# Mutational analysis of a minibinder against a KilA-N domain protein

The target is a KilA-N DNA-binding domain-containing protein from Bacillota.

Target sequence: MMDLILKGKISIDDMEFNHIEGGFGKGRRSILAKDIADIHDRELREINERINVNRIRFKDGIDIINLKGTEFEIGLTDNGIYTQNAVNRSRNIYLLSERGYAKLLKILEDDFAWEQYEKLVDNYFNMREIITSNQTSKSLPIAPNNNPLQQQKEKT

Starting binder: EAFYEEYLENAENFTPDEFRAAAEELLRALREAGTRRERQEALIGLAILALGYPDDDGSMARFLNSQ

The predicted pose of the binder on its target:
């Protein structure tokens, strides 16, 4: 049974996101995809796309709840989180649990890792094509090892 | 990145003092961030703490808002 309580906002520096409890069990906290987008400095459309493409990974009611078409839409407009027009235009309004956010974080990190690996591959083969089209010399530079098989761990 | 993986492995053992110390460290990282990615990673870590902190009285939210 969904029981969402807006407990205010958490403001950090010039960013804020909504402090929401419920939806995933008594006392459990949740976060809107809209707020995740703000935290990650991305468009909400992008975050929604990553969720939708990976939707099979998110367990309904455990990782994610779609608030669209639920009574909680009223809470979003009453508290100024969404305008009525924004609700009306939204196909999905995702609420994620801590578990759901953990899964989304992995998806976003994997996207970044794939982008870096794709650049490495493209640069190597583009360089090889240039060299072979110009000559058959065997003195090709060795592409830097950017750890393509170790992309599962990118730590800061 | 490393914070989130470490958090998941150890979160059930964190005391309130350890959560606050982690928040203080992340707030320091946010103040000292020299790149957009460093800033973003600190903000992500703080959001994770806000979601996972055992905070029946809202003291973590009040602490973060006071910063």
């Amino acid at each position: 049974m969904m029981d969402l309580i807006l407990k205010g906002k958490i403001s950090i520096d010039d960013m804020e996101f909504n402090h929401i409890e419920g939806g995933f069990g008594k006392g459990r906290r949740s976060i809107l995809a809209k707020d995740i987008a703000d935290i990650h400095d991305r468009e909400l459309r992008e975050i929604n796309e990553r969720i939708n493409v990976n939707r099979i990974r998110f367990k309904d009611g455990i990782d994610i709840i779609n608030l669209k078409g639920t009574e909680f839409e009223i809470g979003l407009t009453d508290n100024g989180i969404y305008t009525q027009n924004a609700v009306n235009r939204s196909r999905n309004i995702y609420l994620l649990s801590e578990r759901g956010y953990a899964k989304l974080l992995k998806i976003l990190e994997d996207d970044f890792a794939w982008e870096q690996y794709e650049k490495l591959v493209d640069n190597y083969f583009n360089m090889r094509e240039i060299i072979t089209s110009n000559q058959t010399s065997k003195s090709l530079p060795i592409a830097p090892n950017n750890n393509p098989l170790q992309q599962q761990k990118e730590k800061t | 990145e490393a914070f989130y993986e470490e958090y998941l492995e150890n979160a059930e053992n964190f005391t309130p003092d350890e959560f606050r110390a982690a928040a203080e460290e992340l707030l320091r990282a946010l103040r000292e961030a020299g790149t957009r990615r460093e800033r973003q990673e600190a903000l992500i870590g703080l959001a994770i703490l806000a979601l996972g902190y055992p905070d029946d009285d809202g003291s973590m939210a009040r602490f973060l808002n006071s910063q």

All structures and binding effects described here come from computation rather than measurement.

## I44->L/Y53->L

For I44->L/Y53->L, predicted binding is far lower than for the reference, the best design so far and initially the starting binder. In the reference, I44 on helix 3 rests against target H40, and loop residue Y53 forms a backbone hydrogen bond with target R29. The mutant cannot be placed reliably on the target, so contacts do not reveal which mutation is responsible.

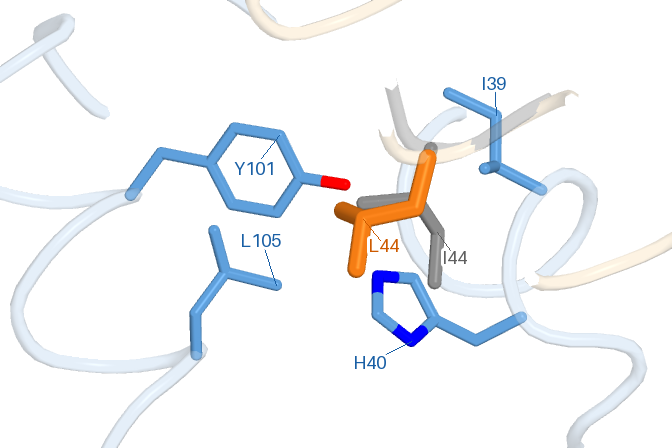
I44->L is overlaid on the reference pose, with the old side chain gray, the new one orange and target I39, H40, Y101 and L105 blue. In every panel, a dashed line is a polar contact in that particular model; the text counts only contacts that most of the models share.

## Y4->F/G52->A

Modelled binding after Y4->F/G52->A is reduced. Y4 on helix 1 lies against target A102 and L105, whereas F4, lacking the hydroxyl, only grazes L105. At the end of helix 3, G52 brushes target R29 and E98, and A52 keeps only the faint E98 contact. Poorer packing at position 4 may contribute, but the two effects are not separated.

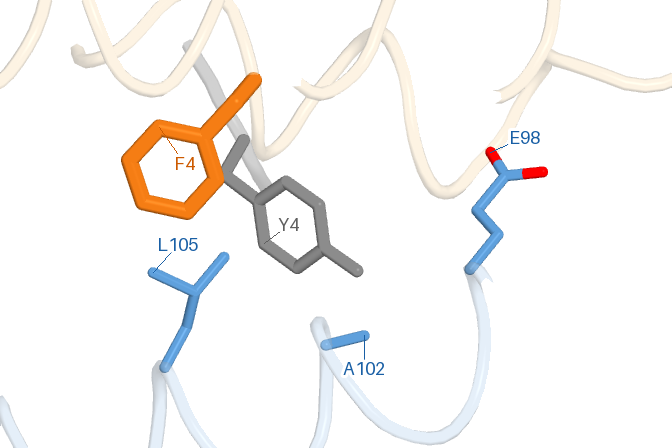
Y4->F is shown with target E98, A102 and L105.

## A50->R

Engineered into the reference, A50->R is predicted to loosen binding greatly. A50 on helix 3 sits against target F17, and the mutant has no dependable bound arrangement. A charged side chain is probably a poor partner for this largely nonpolar patch.

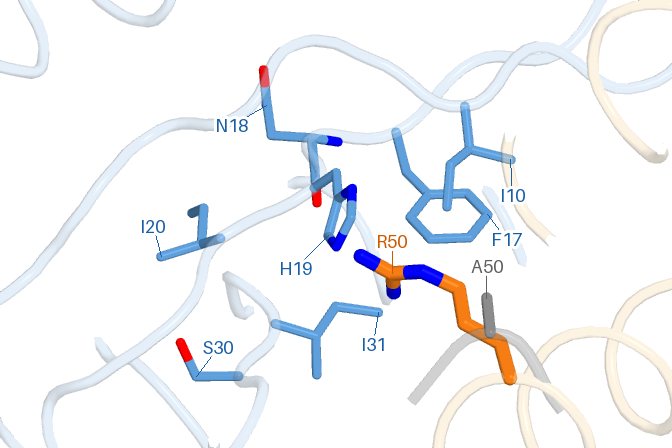
A50->R is overlaid on the reference pose near target I10, F17, H19 and I31.

## R39->Q/L46->I

The prediction for R39->Q/L46->I is a loss in affinity. On helix 3, R39 forms salt bridges with target D13 and D14, while L46 contacts target I12. The mutant's placement is uncertain. Neutral glutamine cannot replace the charge pairing, which is a plausible but unisolated cause.

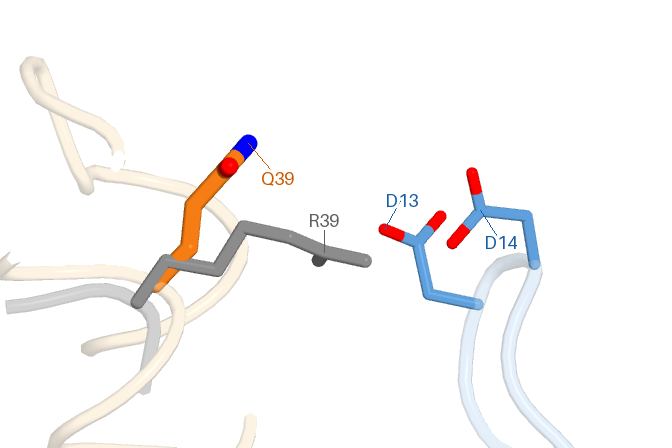
R39->Q is overlaid on the reference pose beside target D13 and D14.

## L43->I/L46->I

With L43->I/L46->I in place, the binder roughly matches the reference in predicted binding. Both helix 3 positions still meet target I12, although position 43 loses target M15. Elsewhere, binder Y7 gains packing against target E98, while binder A50 and A61 lose target F17 and I10, respectively. The site appears to tolerate these similarly sized hydrophobic residues, but the reference is kept.

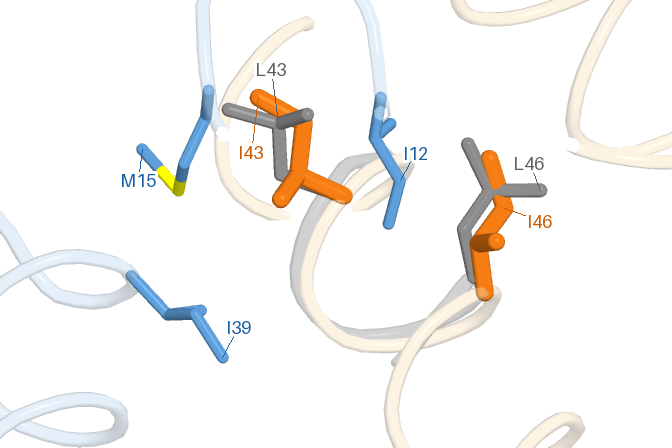
L43->I/L46->I is shown with target I12, M15 and I39.

## R37->P/Q40->S

For R37->P/Q40->S, computed binding is much lower. In the reference, R37 pairs with target E109 and leans on F112, while binder Q40 lies against target H40 and hydrogen-bonds to its backbone. No reliable complex emerges for the mutant. Proline removes a charge and may distort helix 3, and serine may be too short to replace glutamine.

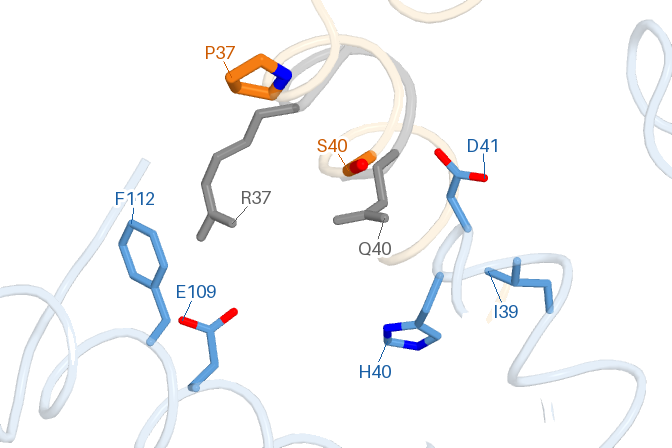
R37->P/Q40->S is overlaid on the reference pose near target H40, E109 and F112.

## Y53->S

Predicted binding after Y53->S is improved. This loop position keeps its backbone hydrogen bond with target R29, and serine adds another hydrogen bond to the same residue. The shorter side chain probably brings a hydroxyl within reach of R29. This mutant becomes the reference.

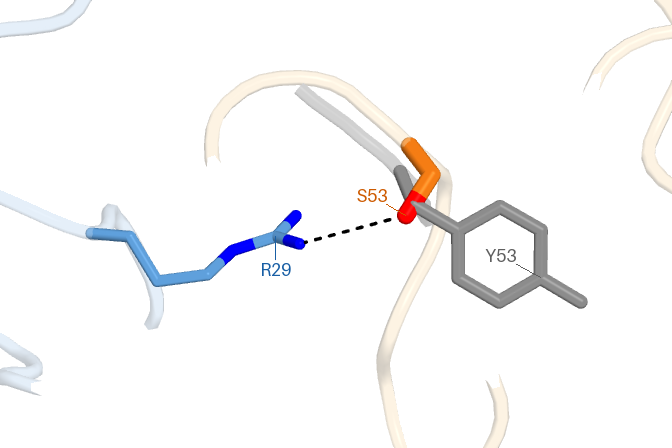
Y53->S is shown with target R29.

## Y4->W

Introduced into the new reference, Y4->W loosens modelled binding. In this reference, Y4 contacts target L105 and K106. W4 keeps L105, loses K106 and reaches target A102, W114 and Y117, and the binder shifts on the target. The larger ring may find its new partners at the expense of the overall fit.

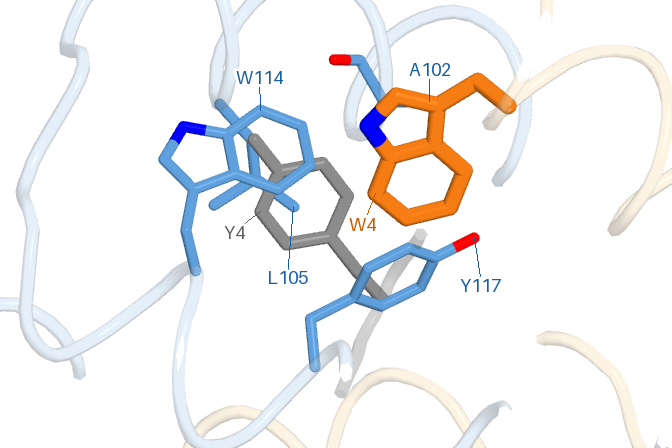
Y4->W is shown with target A102, L105, W114 and Y117, with the reference binder overlaid on the mutant pose.

## L43->F/A50->D

L43->F/A50->D is expected to cause a large loss in affinity. L43 normally fits against target I12 and M15, while A50 touches target F17 and makes a backbone hydrogen bond with R29. The mutant's binding mode is unresolved. Aspartate would be costly to bury beside F17, and phenylalanine may crowd position 43, so either could contribute.

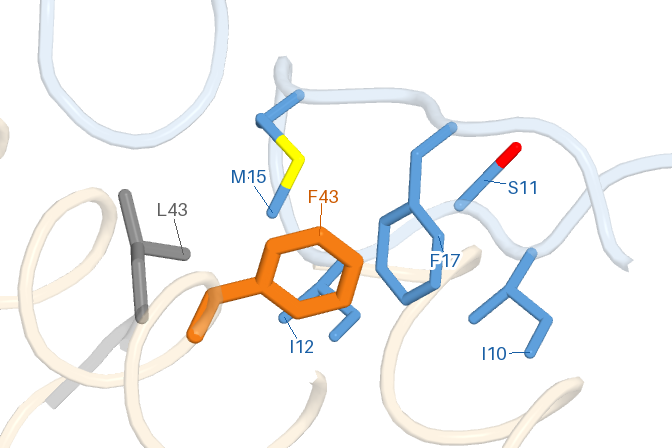
L43->F is overlaid on the reference pose near target I12, M15 and F17.

## Y4->Q/P54->M

With Y4->Q/P54->M in place, the binder falls far short of the reference in predicted binding. Y4 lies against target L105 and K106, whereas loop residue P54 only skims target R29. The mutant yields no trustworthy pose. Losing the aromatic ring or the proline's restraint on the loop could each explain this.

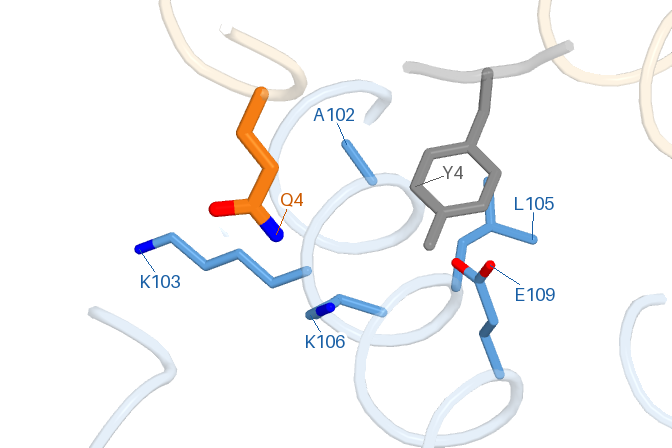
Y4->Q is overlaid on the reference pose near target A102, L105 and K106.

## Y7->A/L46->D

For Y7->A/L46->D, predicted binding is sharply lower. Alanine removes the helix 1 side chain that hydrogen-bonds to target E98, and aspartate puts a charge where L46 meets the nonpolar target I12. Both changes look unfavorable, although the mutant's geometry is too uncertain to assign new contacts.

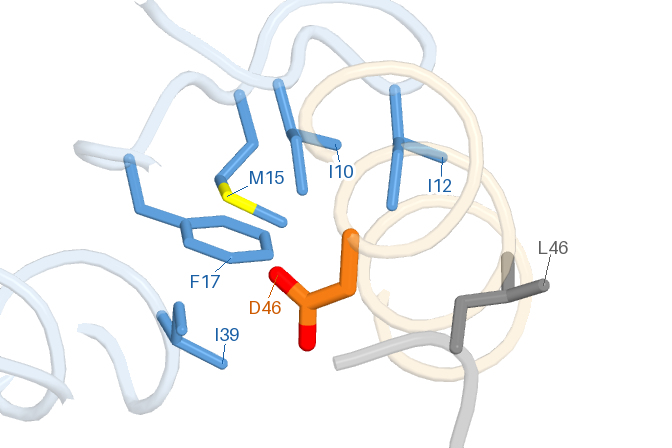
L46->D is overlaid on the reference pose near target I10, I12, M15 and F17.

## Y4->A/I44->E

Computed binding after Y4->A/I44->E is reduced. Of the tyrosine's contacts with target L105 and K106, A4 retains only a slight touch on L105. E44 lies against target H40 and L105 as isoleucine does, but brings a charge beside the leucine. Binder L30 and I48 gain target D13 and Y101, respectively, while binder A50 loses target F17. Poorer nonpolar coverage of L105 may underlie the decline.

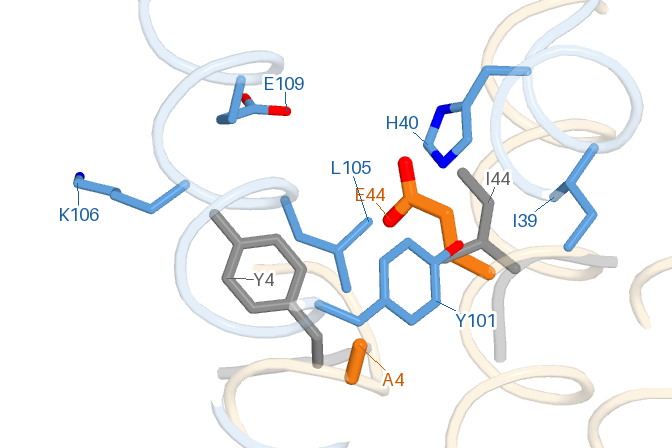
Y4->A/I44->E is shown with target H40, Y101, L105 and K106.

## Y4->W/G52->L

Built into the reference, Y4->W/G52->L weakens predicted binding. W4 keeps target L105 and trades K106 for E109 and F112, hydrogen-bonding to E109. L52 presses against target E98 and Y101, where glycine makes only marginal contact with R29 and E98.

The binder shifts, bringing its A47, A50 and L51 against target I39, I10 and F17, respectively. However, binder Y7 loses its hydrogen bond to target E98, Q40 its packing against target H40, and I44 its contact with target L105. The added bulk seems to displace interactions worth more than those it creates.

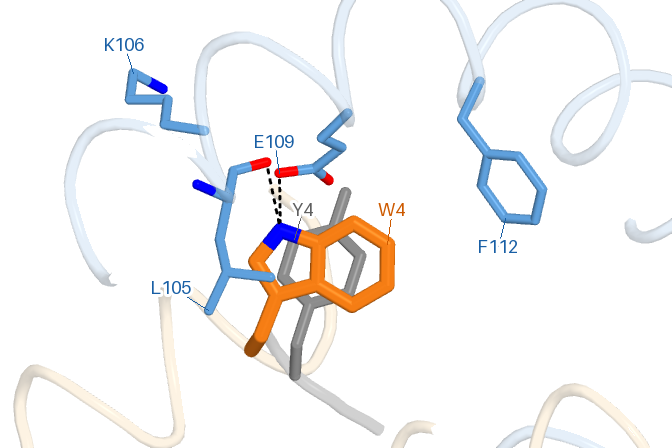
Y4->W is shown with target L105, K106, E109 and F112, with the reference binder overlaid on the mutant pose.

## A47->V/M60->F

The prediction for A47->V/M60->F is a gain in affinity. On helix 3, A47 contacts target F17 alone, whereas V47 also reaches target I39 and Y101. Binder L43 gains target I39 too, and binder A50 loses F17. Position 60 on helix 4 has no persistent target contact in either form. Valine filling a hydrophobic gap is the likelier explanation, though an indirect effect of F60 is possible. Both mutations join Y53->S in the reference.

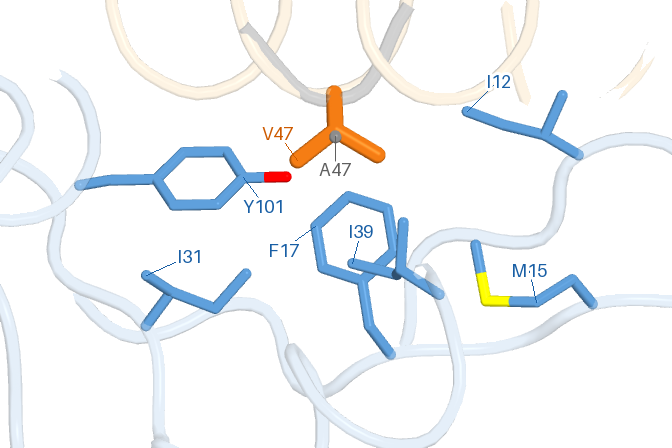
A47->V is shown among target residues including F17, I39 and Y101.

## R36->L

With R36->L in place, the binder is about level with the reference in modelled binding. R36 on helix 3 forms a salt bridge with target D41, and leucine makes no lasting contact. This charge pair apparently contributes little net binding energy. The mutation is not carried forward.

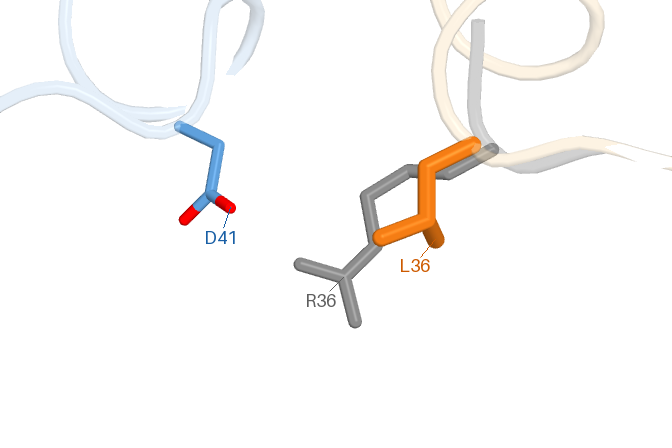
R36->L is shown with target D41.

## A2->P/A50->F

For A2->P/A50->F, predicted binding is higher. A50 only grazes target I10, F17 and R29 in this reference, while F50 packs against all three and H19, and forms a backbone hydrogen bond with R29. Near the N terminus, P2 meets target E109, whereas A2 has no stable partner.

Binder Y4 gains a hydrogen bond to the backbone of target K106, E5 a salt bridge with that lysine, and N65 packing against target I10. Binder L43 and I48 lose target I39 and L105, respectively, and S53 loses its backbone hydrogen bond with R29. The ring probably fills a patch that alanine leaves open, but proline may share the credit. Both mutations enter the reference.

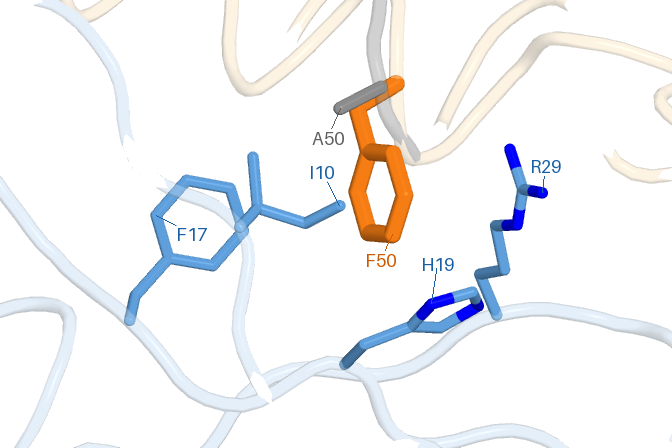
A50->F is shown with target I10, F17, H19 and R29.

## R28->E/L30->M

Engineered into the reference, R28->E/L30->M roughly preserves predicted binding. Both positions lie on helix 2, and position 28 makes no consistent target contact before or after. M30 settles against target I12 and D13, which leucine only brushes. Binder L43 regains target I39, but binder R39 loses its salt bridge with target D14. These changes may offset each other, and the reference stands.

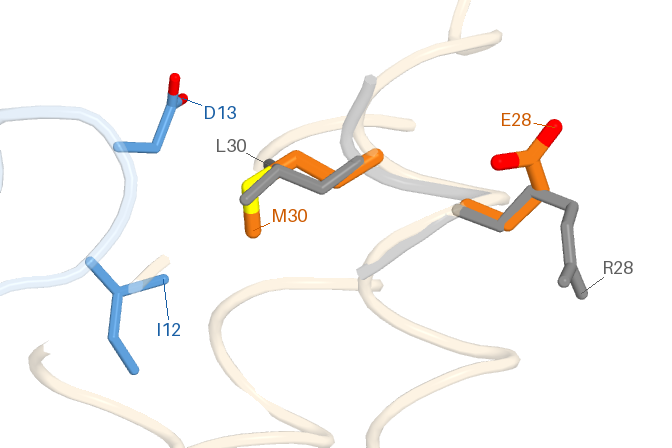
R28->E/L30->M is shown with target I12 and D13.

## F50->Q/N65->Q

F50->Q/N65->Q is expected to lower affinity. Q50 retains target I10 and the backbone hydrogen bond with R29, but gives up packing against F17, H19 and R29. On helix 4, Q65 keeps target I10 and the hydrogen bond to the K9 backbone, but loses the one to S11.

The contact of binder P2 with target E109 and the polar links from Y4 and E5 to target K106 also disappear, while binder L43, I48 and S53 recover their earlier interactions with target I39, L105 and R29. The result is consistent with a preference for phenylalanine at position 50, although it does not isolate that change.

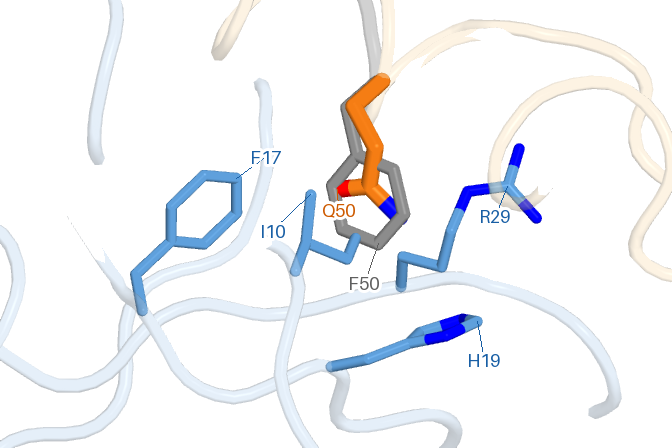
F50->Q is shown with target I10, F17, H19 and R29.

## Final design and target preferences

The best design overall carries A2->P/A47->V/A50->F/Y53->S/M60->F. Its interface is modelled with confidence, and its predicted binding is far better than that of the starting binder.

Final sequence: EPFYEEYLENAENFTPDEFRAAAEELLRALREAGTRRERQEALIGLVILFLGSPDDDGSFARFLNSQ

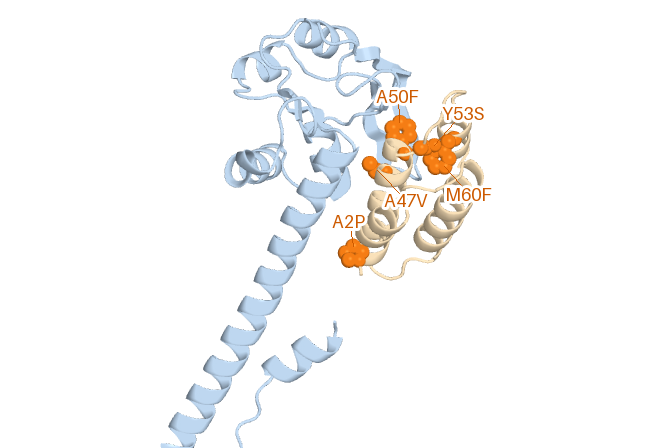
The final complex is shown with the target pale blue, the binder pale orange and the side chains that differ from the start as orange spheres.

The predictions favor a hydrophobic face on binder helix 3. Aliphatic residues at 43 and 46 cover target I12, I44 meets target H40 and L105, and L51 lies across target R29, S30, I31, E98 and Y101. Valine at 47 and phenylalanine at 50 extend the packing around target F17, although each arrives with a second mutation.

Around this face, the favored design pairs binder R39 with target D13 and D14, and Y7 with target E98, while Q40 and N65 hydrogen-bond to the target backbone. Serine is preferred to tyrosine at binder position 53, beside target R29. Tyrosine remains the best-supported residue at position 4, against target L105 and K106, whereas the salt bridge made by binder R36 appears dispensable.

The predictions argue against arginine at 50 and, on the evidence of double mutants, against acidic residues at 44, 46 or 50 and the combination of proline at 37 with serine at 40. They also disfavor tryptophan at 4, which adds contacts but shifts the binder on the target.